User: The target is a ParB/Sulfiredoxin domain-containing protein from Snodgrassella alvi.

Target sequence: MNLYQYAPNGLTWIDPWGLTTEKLNPNEILVNPKDVNFSQKTINSAFDTPEGKRNIQSVVNDVRKGNVRVTDFPAIRVVDVKGQLVVRDGNSRLAIARNAKAKQIKIVIETNINELKDFKRRLWRNNMPNTGTSKVPTCK

Starting minibinder: QPVRPLTRRERRRLRRALRAYRRARARAGRPFKILDAVEAFLREELGYTNEEEVKDAADEVLERYGDELLAGLNQ

In silico complex, binder last:
């Protein structure tokens, strides 16, 4: 069933399941983690939680067991580059979601034009395309 | 001011210059950064002298050719 037809000129995906069960701030939306590209090739194995630092694989395991929902993480900040969402902040959260095969993650789309230009230059300084990479980062 | 596309000859020179720049950075023990290499090419090979023009041109070069250039460097 197509729950919502995607608008031609915008990133407007509304998940009725998210509207009934997920707590969203006004600028937050739910997307499939597979639709968001990474902006880094590596991530730290240590992941900050309210209870302290945890090994990222341990967090992935908790998500898989249903002990943690990735939609309870702070929203991932992304930039829209020619229709491709790319992480500005939250590469570890996205990696957890991807490794746990989660179907939804919360994002906020950055709309500031100066931020977009600075983001593009930052990726090129790291020898990375502005549209990022779909390859899940390795731990370093 | 709009930045013109590079000619085919200029693109070949750019690819060659990027490889040479990477080798020079490796010999110096310093990281290769494609943005810096493109800016150097514009200044040294194409004669750009205005700093803002160099930055704008580099952004355009990478927008148009960056994926291709990175792919060539990783082979």
């Amino acid at each position: 069933m197509n729950l919502y037809q995607y608008a031609p000129n915008g990133l407007t995906w509304i998940d009725p399941w998210g509207l009934t069960t997920e707590k969203l701030n006004p600028n937050e939306i739910l997307v499939n983690p597979k639709d968001v590209n990474f902006s880094q090739k590596t991530i730290n194995s240590a992941f900050d939680t309210p209870e302290g630092k945890r090994n990222i694989q341990s967090v992935v395991n908790d998500v898989r067991k249903g002990n943690v929902r990735v939609t309870d993480f702070p929203a991932i900040r992304v930039v829209d580059v020619k229709g491709q969402l790319v992480v500005r902040d939250g590469n570890s959260r996205l990696a957890i979601a991807r490794n746990a095969k989660a179907k939804q993650i919360k994002i906020v789309i950055e709309t500031n034009i100066n931020e977009l230009k600075d983001f593009k230059r930052r990726l090129w300084r790291n020898n990375m395309p502005n549209t990022g990479t779909s390859k899940v980062p390795t731990c370093k | 001011q709009p930045v013109r596309p590079l000619t085919r000859r200029e693109r070949r020179r750019l690819r060659r210059a990027l490889r040479a720049y990477r080798r020079a950075r490796a010999r110096a023990g310093r990281p290769f950064k494609i943005l810096d290499a493109v800016e150097a090419f514009l200044r040294e090979e194409l004669g750009y002298t205005n700093e803002e023009e160099v930055k704008d041109a580099a952004d355009e070069v990478l927008e148009r050719y960056g994926d291709e250039l990175l792919a060539g460097l990783n082979q």

Expert: Every structure here, and every gain, loss or tie in binding, is a computed estimate rather than a measurement.

User: The binder's loop residue Lys33 only grazes the target's Arg125 and Asn127. How would binding shift with K33H?

Expert: It would probably strengthen. His33 rests against Arg125 and hydrogen bonds to its backbone. Removing a positive charge beside an arginine may also help. This design becomes the parent.

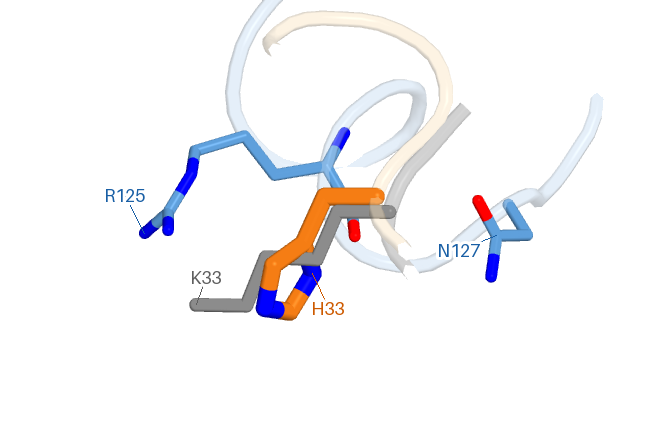
K33H near Arg125 and Asn127, with the old side chain gray, the new one orange and target residues blue. These views use one predicted model apiece and draw its polar contacts as dashes; the text goes by what most predictions agree on, which may be fewer bonds.

User: Leu35, in the binder's second helix, lies against the target's Arg121, Trp124 and Arg125. Is a design with L35Q and H33F, replacing the histidine at Arg125, worse than the parent?

Expert: Yes, it is predicted to be far worse, with no reliable bound structure. Phenylalanine's side chain cannot hydrogen bond, and glutamine makes a greasy contact polar. Either could be responsible.

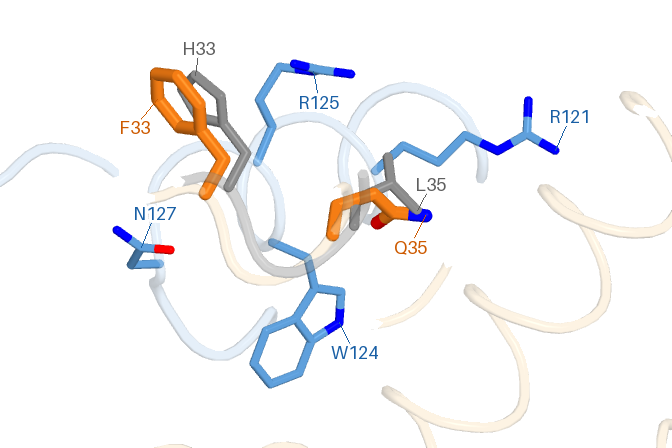
L35Q and H33F with the target's Arg121, Trp124, Arg125 and Asn127.

User: Leu70, in the binder's third helix, touches the target's Trp124, Asn127, Met128 and Pro129. I'm deciding whether to order L70Y. Does it bind better or worse?

Expert: Much worse, by prediction, and no clear binding mode emerges. A rigid ring with a hydroxyl may fit this largely nonpolar patch poorly.

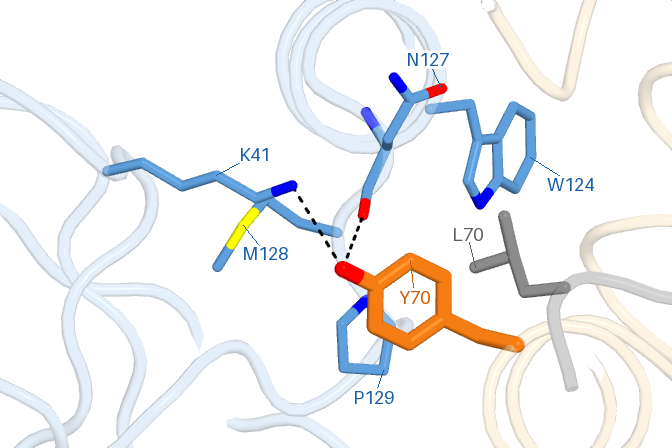
L70Y with the target's Trp124, Asn127, Met128 and Pro129.

User: The binder's Ile34 touches the target's Trp124 and makes a backbone hydrogen bond with Asn127, while His33 holds Arg125. What would H33N with I34P do?

Expert: Binding would likely weaken sharply, and the complex is uncertain. Proline lacks a backbone NH and could disrupt the bond to Asn127, though losing the histidine ring may matter too.

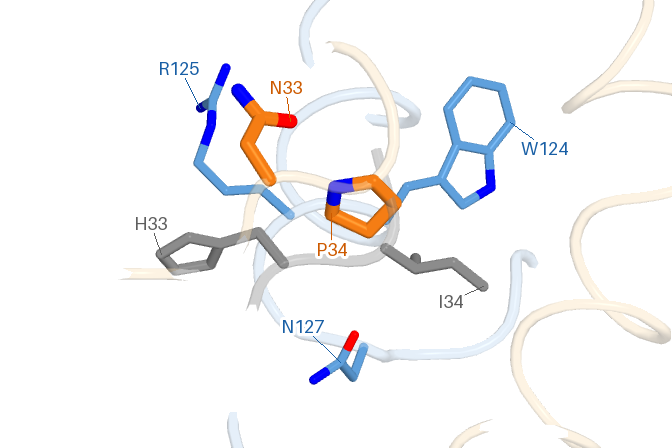
H33N and I34P with the target's Trp124, Arg125 and Asn127.

User: The binder's Leu35 and its third-helix Leu62 both contact the target's Trp124. Is L35G with L62P worse than the parent?

Expert: Yes, far worse in the prediction, with no dependable placement. Glycine removes a side chain and proline tends to break helices, so either swap could undo the packing around Trp124.

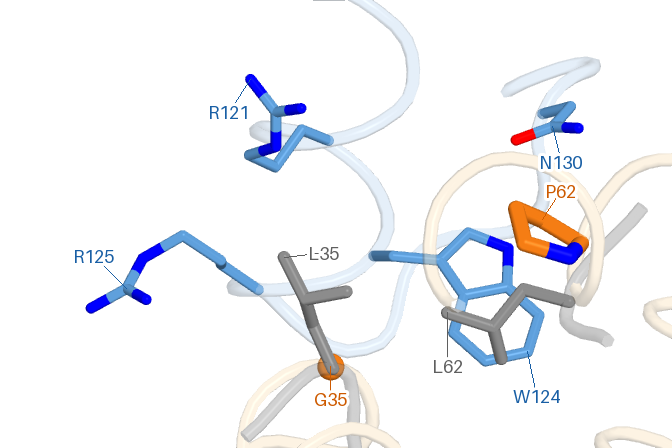
L35G and L62P with the target's Arg121, Trp124, Arg125 and Asn130.

User: Would L70K, replacing the leucine beside the target's Met128 and Pro129, bind better or worse?

Expert: Worse; predicted binding drops steeply, and the binder finds no convincing position. Burying a charge against these nonpolar residues is probably costly.

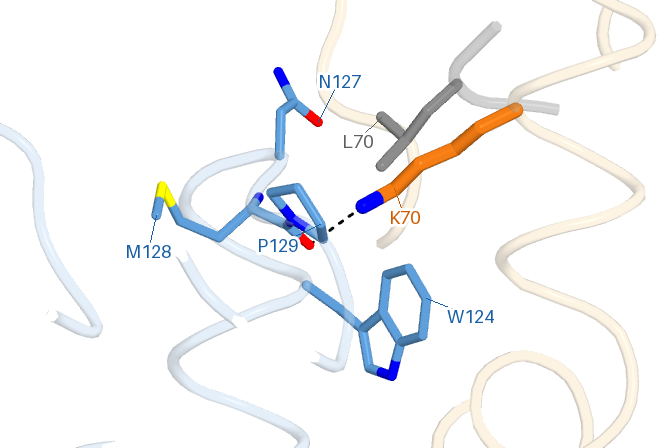
L70K with the target's Trp124, Asn127, Met128 and Pro129.

User: How would binding shift with I34P and L35Y, which replace neighboring binder residues on the target's Trp124?

Expert: It would likely weaken greatly, leaving no trustworthy complex. Proline may again disturb the backbone near Asn127, but its effect cannot be separated from the tyrosine's.

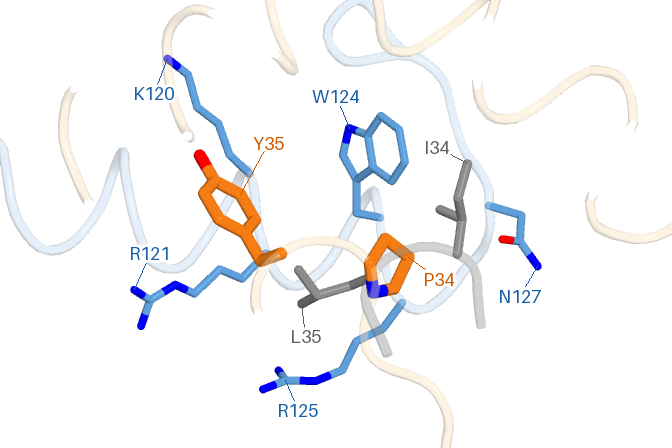
I34P and L35Y with the target's Arg121, Trp124, Arg125 and Asn127.

User: The binder's third-helix Asp67 brushes the target's Trp124 and Pro129, which Leu70 also contacts. Is D67G with L70F worse than the parent?

Expert: Yes, it is predicted to be worse. Phe70 touches the same residues as leucine, while Gly67 makes no lasting contact. The binder's Leu35 loses Arg125 and its Lys55 loses a backbone hydrogen bond with Arg121, suggesting a shifted fit.

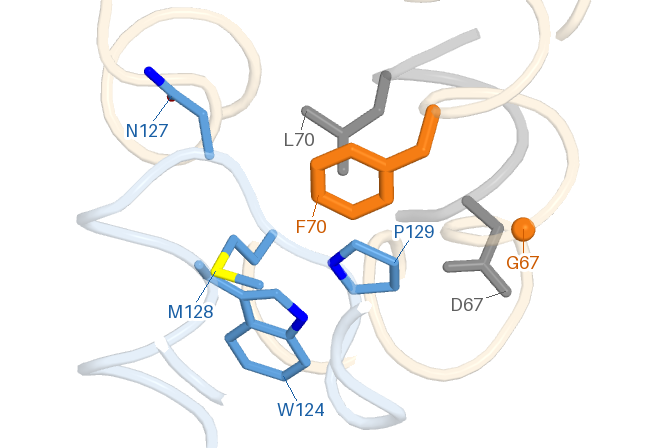
D67G and L70F with the target's Trp124, Asn127, Met128 and Pro129.

User: And L70F alone, at that same patch: better or worse?

Expert: Worse in the model, so the glycine isn't needed for a drop. Phe70 keeps leucine's partners, but the binder's Phe32 and His33 lose their packing against Asn127 and Arg125. Despite gains elsewhere, the larger ring may nudge that loop out of place.

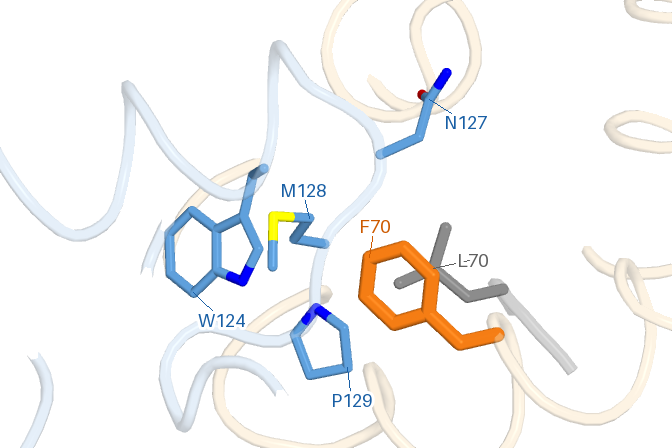
L70F with the target's Trp124, Asn127, Met128 and Pro129.

User: In the binder's second helix, Glu39 forms a salt bridge with the target's Arg121, which Leu35 also touches. What would L35F with E39H do?

Expert: Binding would probably fall a long way, and no bound arrangement is reliable. Mostly neutral histidine is a poor substitute in a salt bridge, but the phenylalanine could also be responsible.

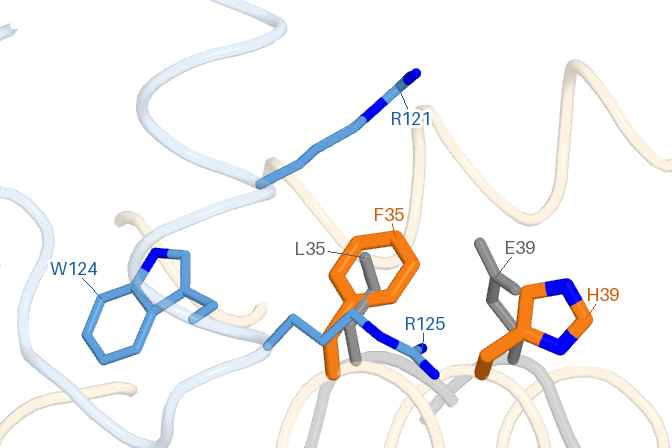
L35F and E39H with the target's Arg121, Trp124 and Arg125.

User: Is L35I, replacing the leucine on the target's Arg121, Trp124 and Arg125, worse than the parent?

Expert: No, it is predicted to be equivalent. Ile35 loses Arg121 but keeps Trp124 and Arg125, which seems enough for a similarly sized hydrophobic residue. The parent keeps leucine.

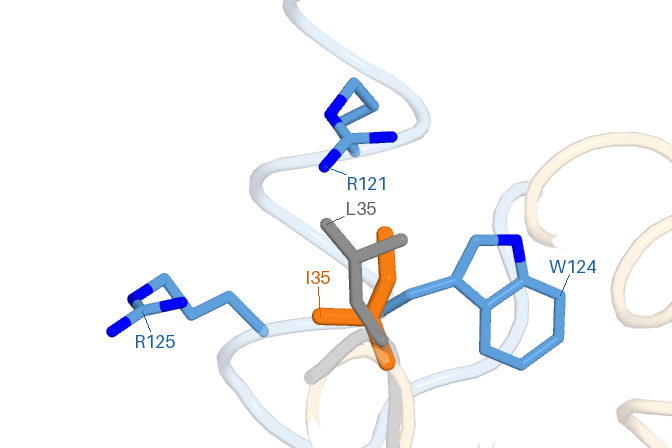
L35I with the target's Arg121, Trp124 and Arg125.

User: Asp59, in the binder's third helix, lies against the target's Arg121 and forms a salt bridge with it. If I order D59R, should I expect better or worse binding?

Expert: Expect far worse, with no credible complex. Reversing the charge likely turns attraction to Arg121 into repulsion.

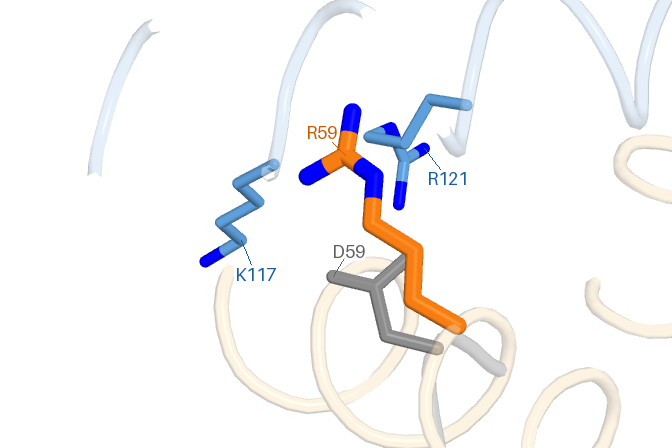
D59R laid onto the parent's pose, with the target's Lys117 and Arg121.

User: How would binding shift if that same salt-bridging aspartate took the swap D59Y?

Expert: It would likely weaken, though less than with arginine. Tyr59 lies against the target's Lys117, Lys120 and Arg121, but its salt bridge is gone, as is that of the binder's Glu39. The added packing apparently cannot replace the charge pairing.

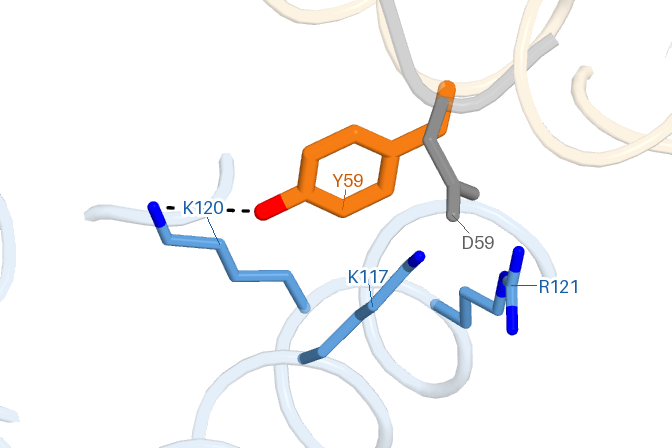
D59Y with the target's Lys117, Lys120 and Arg121.

User: Is L35F alone, replacing the leucine over the target's Trp124 and flanking arginines, worse than the parent?

Expert: Yes, far worse by prediction, although Phe35 touches the same residues. On the binder, Asp56 replaces Glu39 in pairing with Arg121, and Lys55 comes near the like-charged Arg125. That rearrangement may contribute, but the contacts don't fully explain so large a drop.

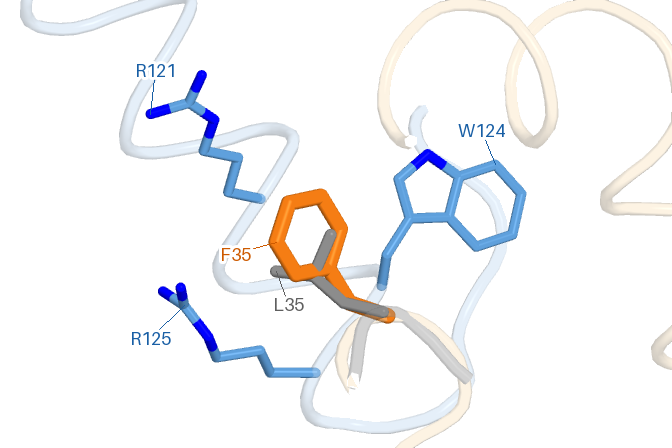
L35F with the target's Arg121, Trp124 and Arg125.

User: What about L35E, in place of that leucine between the target's arginines: better or worse?

Expert: Predicted binding is much worse, with no well-defined complex. Despite the nearby positive charges, this position probably needs nonpolar contact with Trp124 and the arginines' carbon chains.

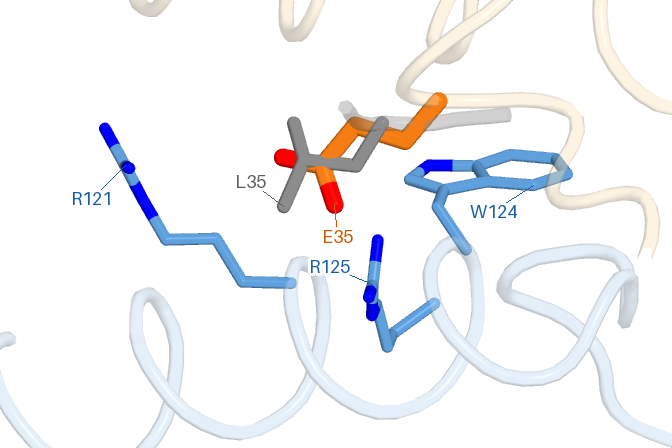
L35E with the target's Arg121, Trp124 and Arg125.

User: Gly66, in the binder's third helix, just skims the target's Trp124. How would G66A shift binding?

Expert: It would probably strengthen. Ala66 only lightly touches Trp124 and Asn130, but its surroundings change. The binder's Asp59 gains Trp124, Glu63 gains a backbone hydrogen bond with Asn130, and Asp67 settles against Pro129. Losses include Glu63's salt bridge to the target's Lys82 and Leu70's packing on Trp124. Alanine may steady the helix and adjust how it sits. This design becomes the parent.

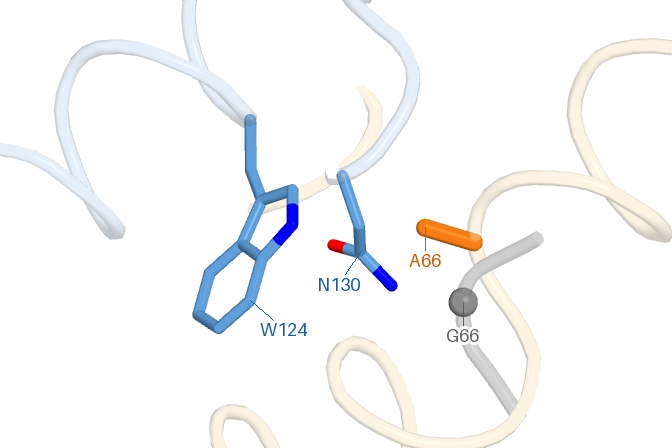
G66A with the target's Trp124 and Asn130.

User: The binder's Ile34 contacts the target's Trp124 and Asn127, while its third-helix Ala57 has no steady partner on the target. Is I34L with A57Q worse than the parent?

Expert: No, it is predicted to be better. Leu34 keeps the backbone bond to Asn127 but loses Trp124, and Gln57 makes no steady contact. The contacts don't explain the gain, and neither swap can be credited alone. Both carry forward into the new parent.

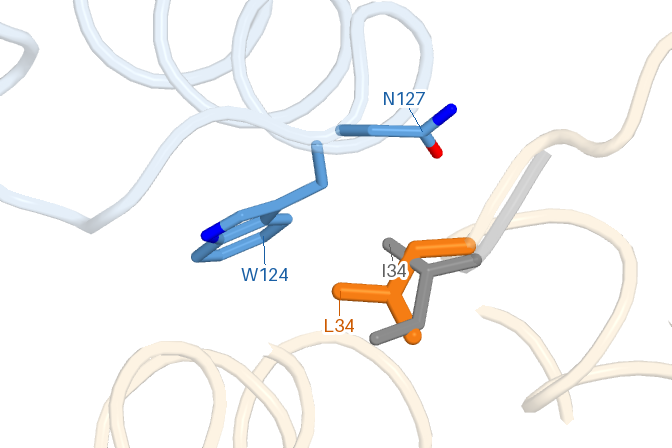
I34L with the target's Trp124 and Asn127.

User: On this parent, Leu35 still lies against the target's Arg121, Trp124 and Arg125. Would L35W bind better or worse?

Expert: Neither; predicted binding is about the same, so leucine stays. Trp35 keeps those partners, while the binder's Glu39 and Lys55 lose contacts with Arg121. Size alone therefore seems not to explain phenylalanine's result, although the parents differ.

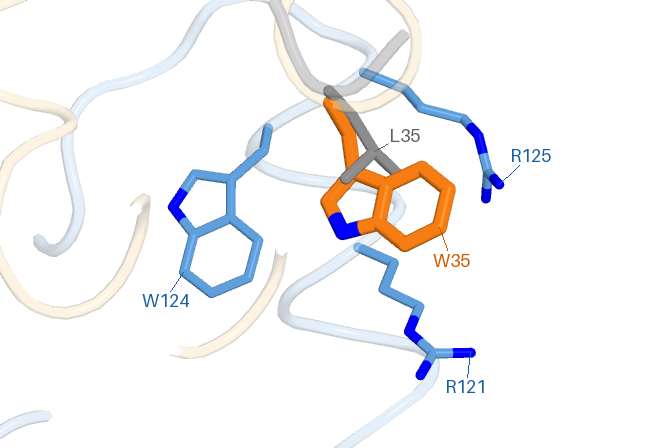
L35W with the target's Arg121, Trp124 and Arg125.

User: Which design is best overall, and what does this target want from a binder?

Expert: The best carries K33H, I34L, A57Q and G66A. It is predicted to bind far better than the start, with a confidently modelled interface.

Final sequence: QPVRPLTRRERRRLRRALRAYRRARARAGRPFHLLDAVEAFLREELGYTNEEEVKDQADEVLERYADELLAGLNQ

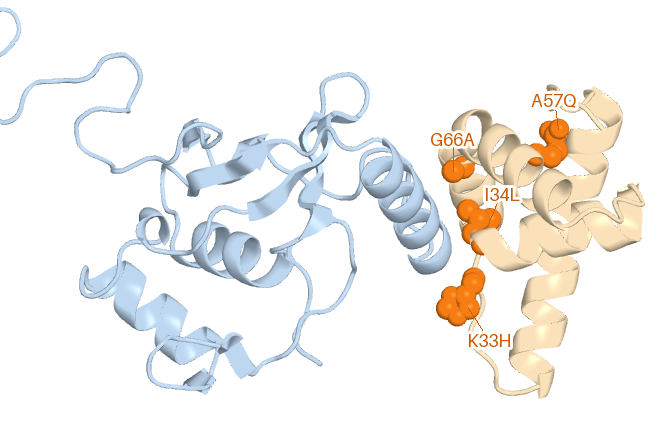
The final complex, with the target pale blue, the binder pale orange and side chains that differ from the start as orange spheres.

The predictions favor hydrophobic packing around the target's Trp124 and the loop after it, bordered by acidic residues. On the binder, Leu35 and Leu62 cover Trp124, and Leu70 meets Asn127, Met128 and Pro129. Position 35 tolerates isoleucine or tryptophan without gain, while position 70 prefers leucine to every replacement tried.

The binder's Asp59 and Glu39 pair with the target's Arg121, Asp36 with Arg125, and Glu63 with Lys120. Of these, only Asp59 is changed alone, and the predictions favor keeping its negative charge. They also favor histidine at 33, alanine at 66, Leu34 together with Gln57, and an undisturbed backbone at 32 and 34 to hydrogen bond with Asn127.

They disfavor glutamate or phenylalanine at 35, lysine, tyrosine or phenylalanine at 70, and arginine or tyrosine at 59. Proline at 34 or 62 also looks best avoided, though it appears only alongside other swaps.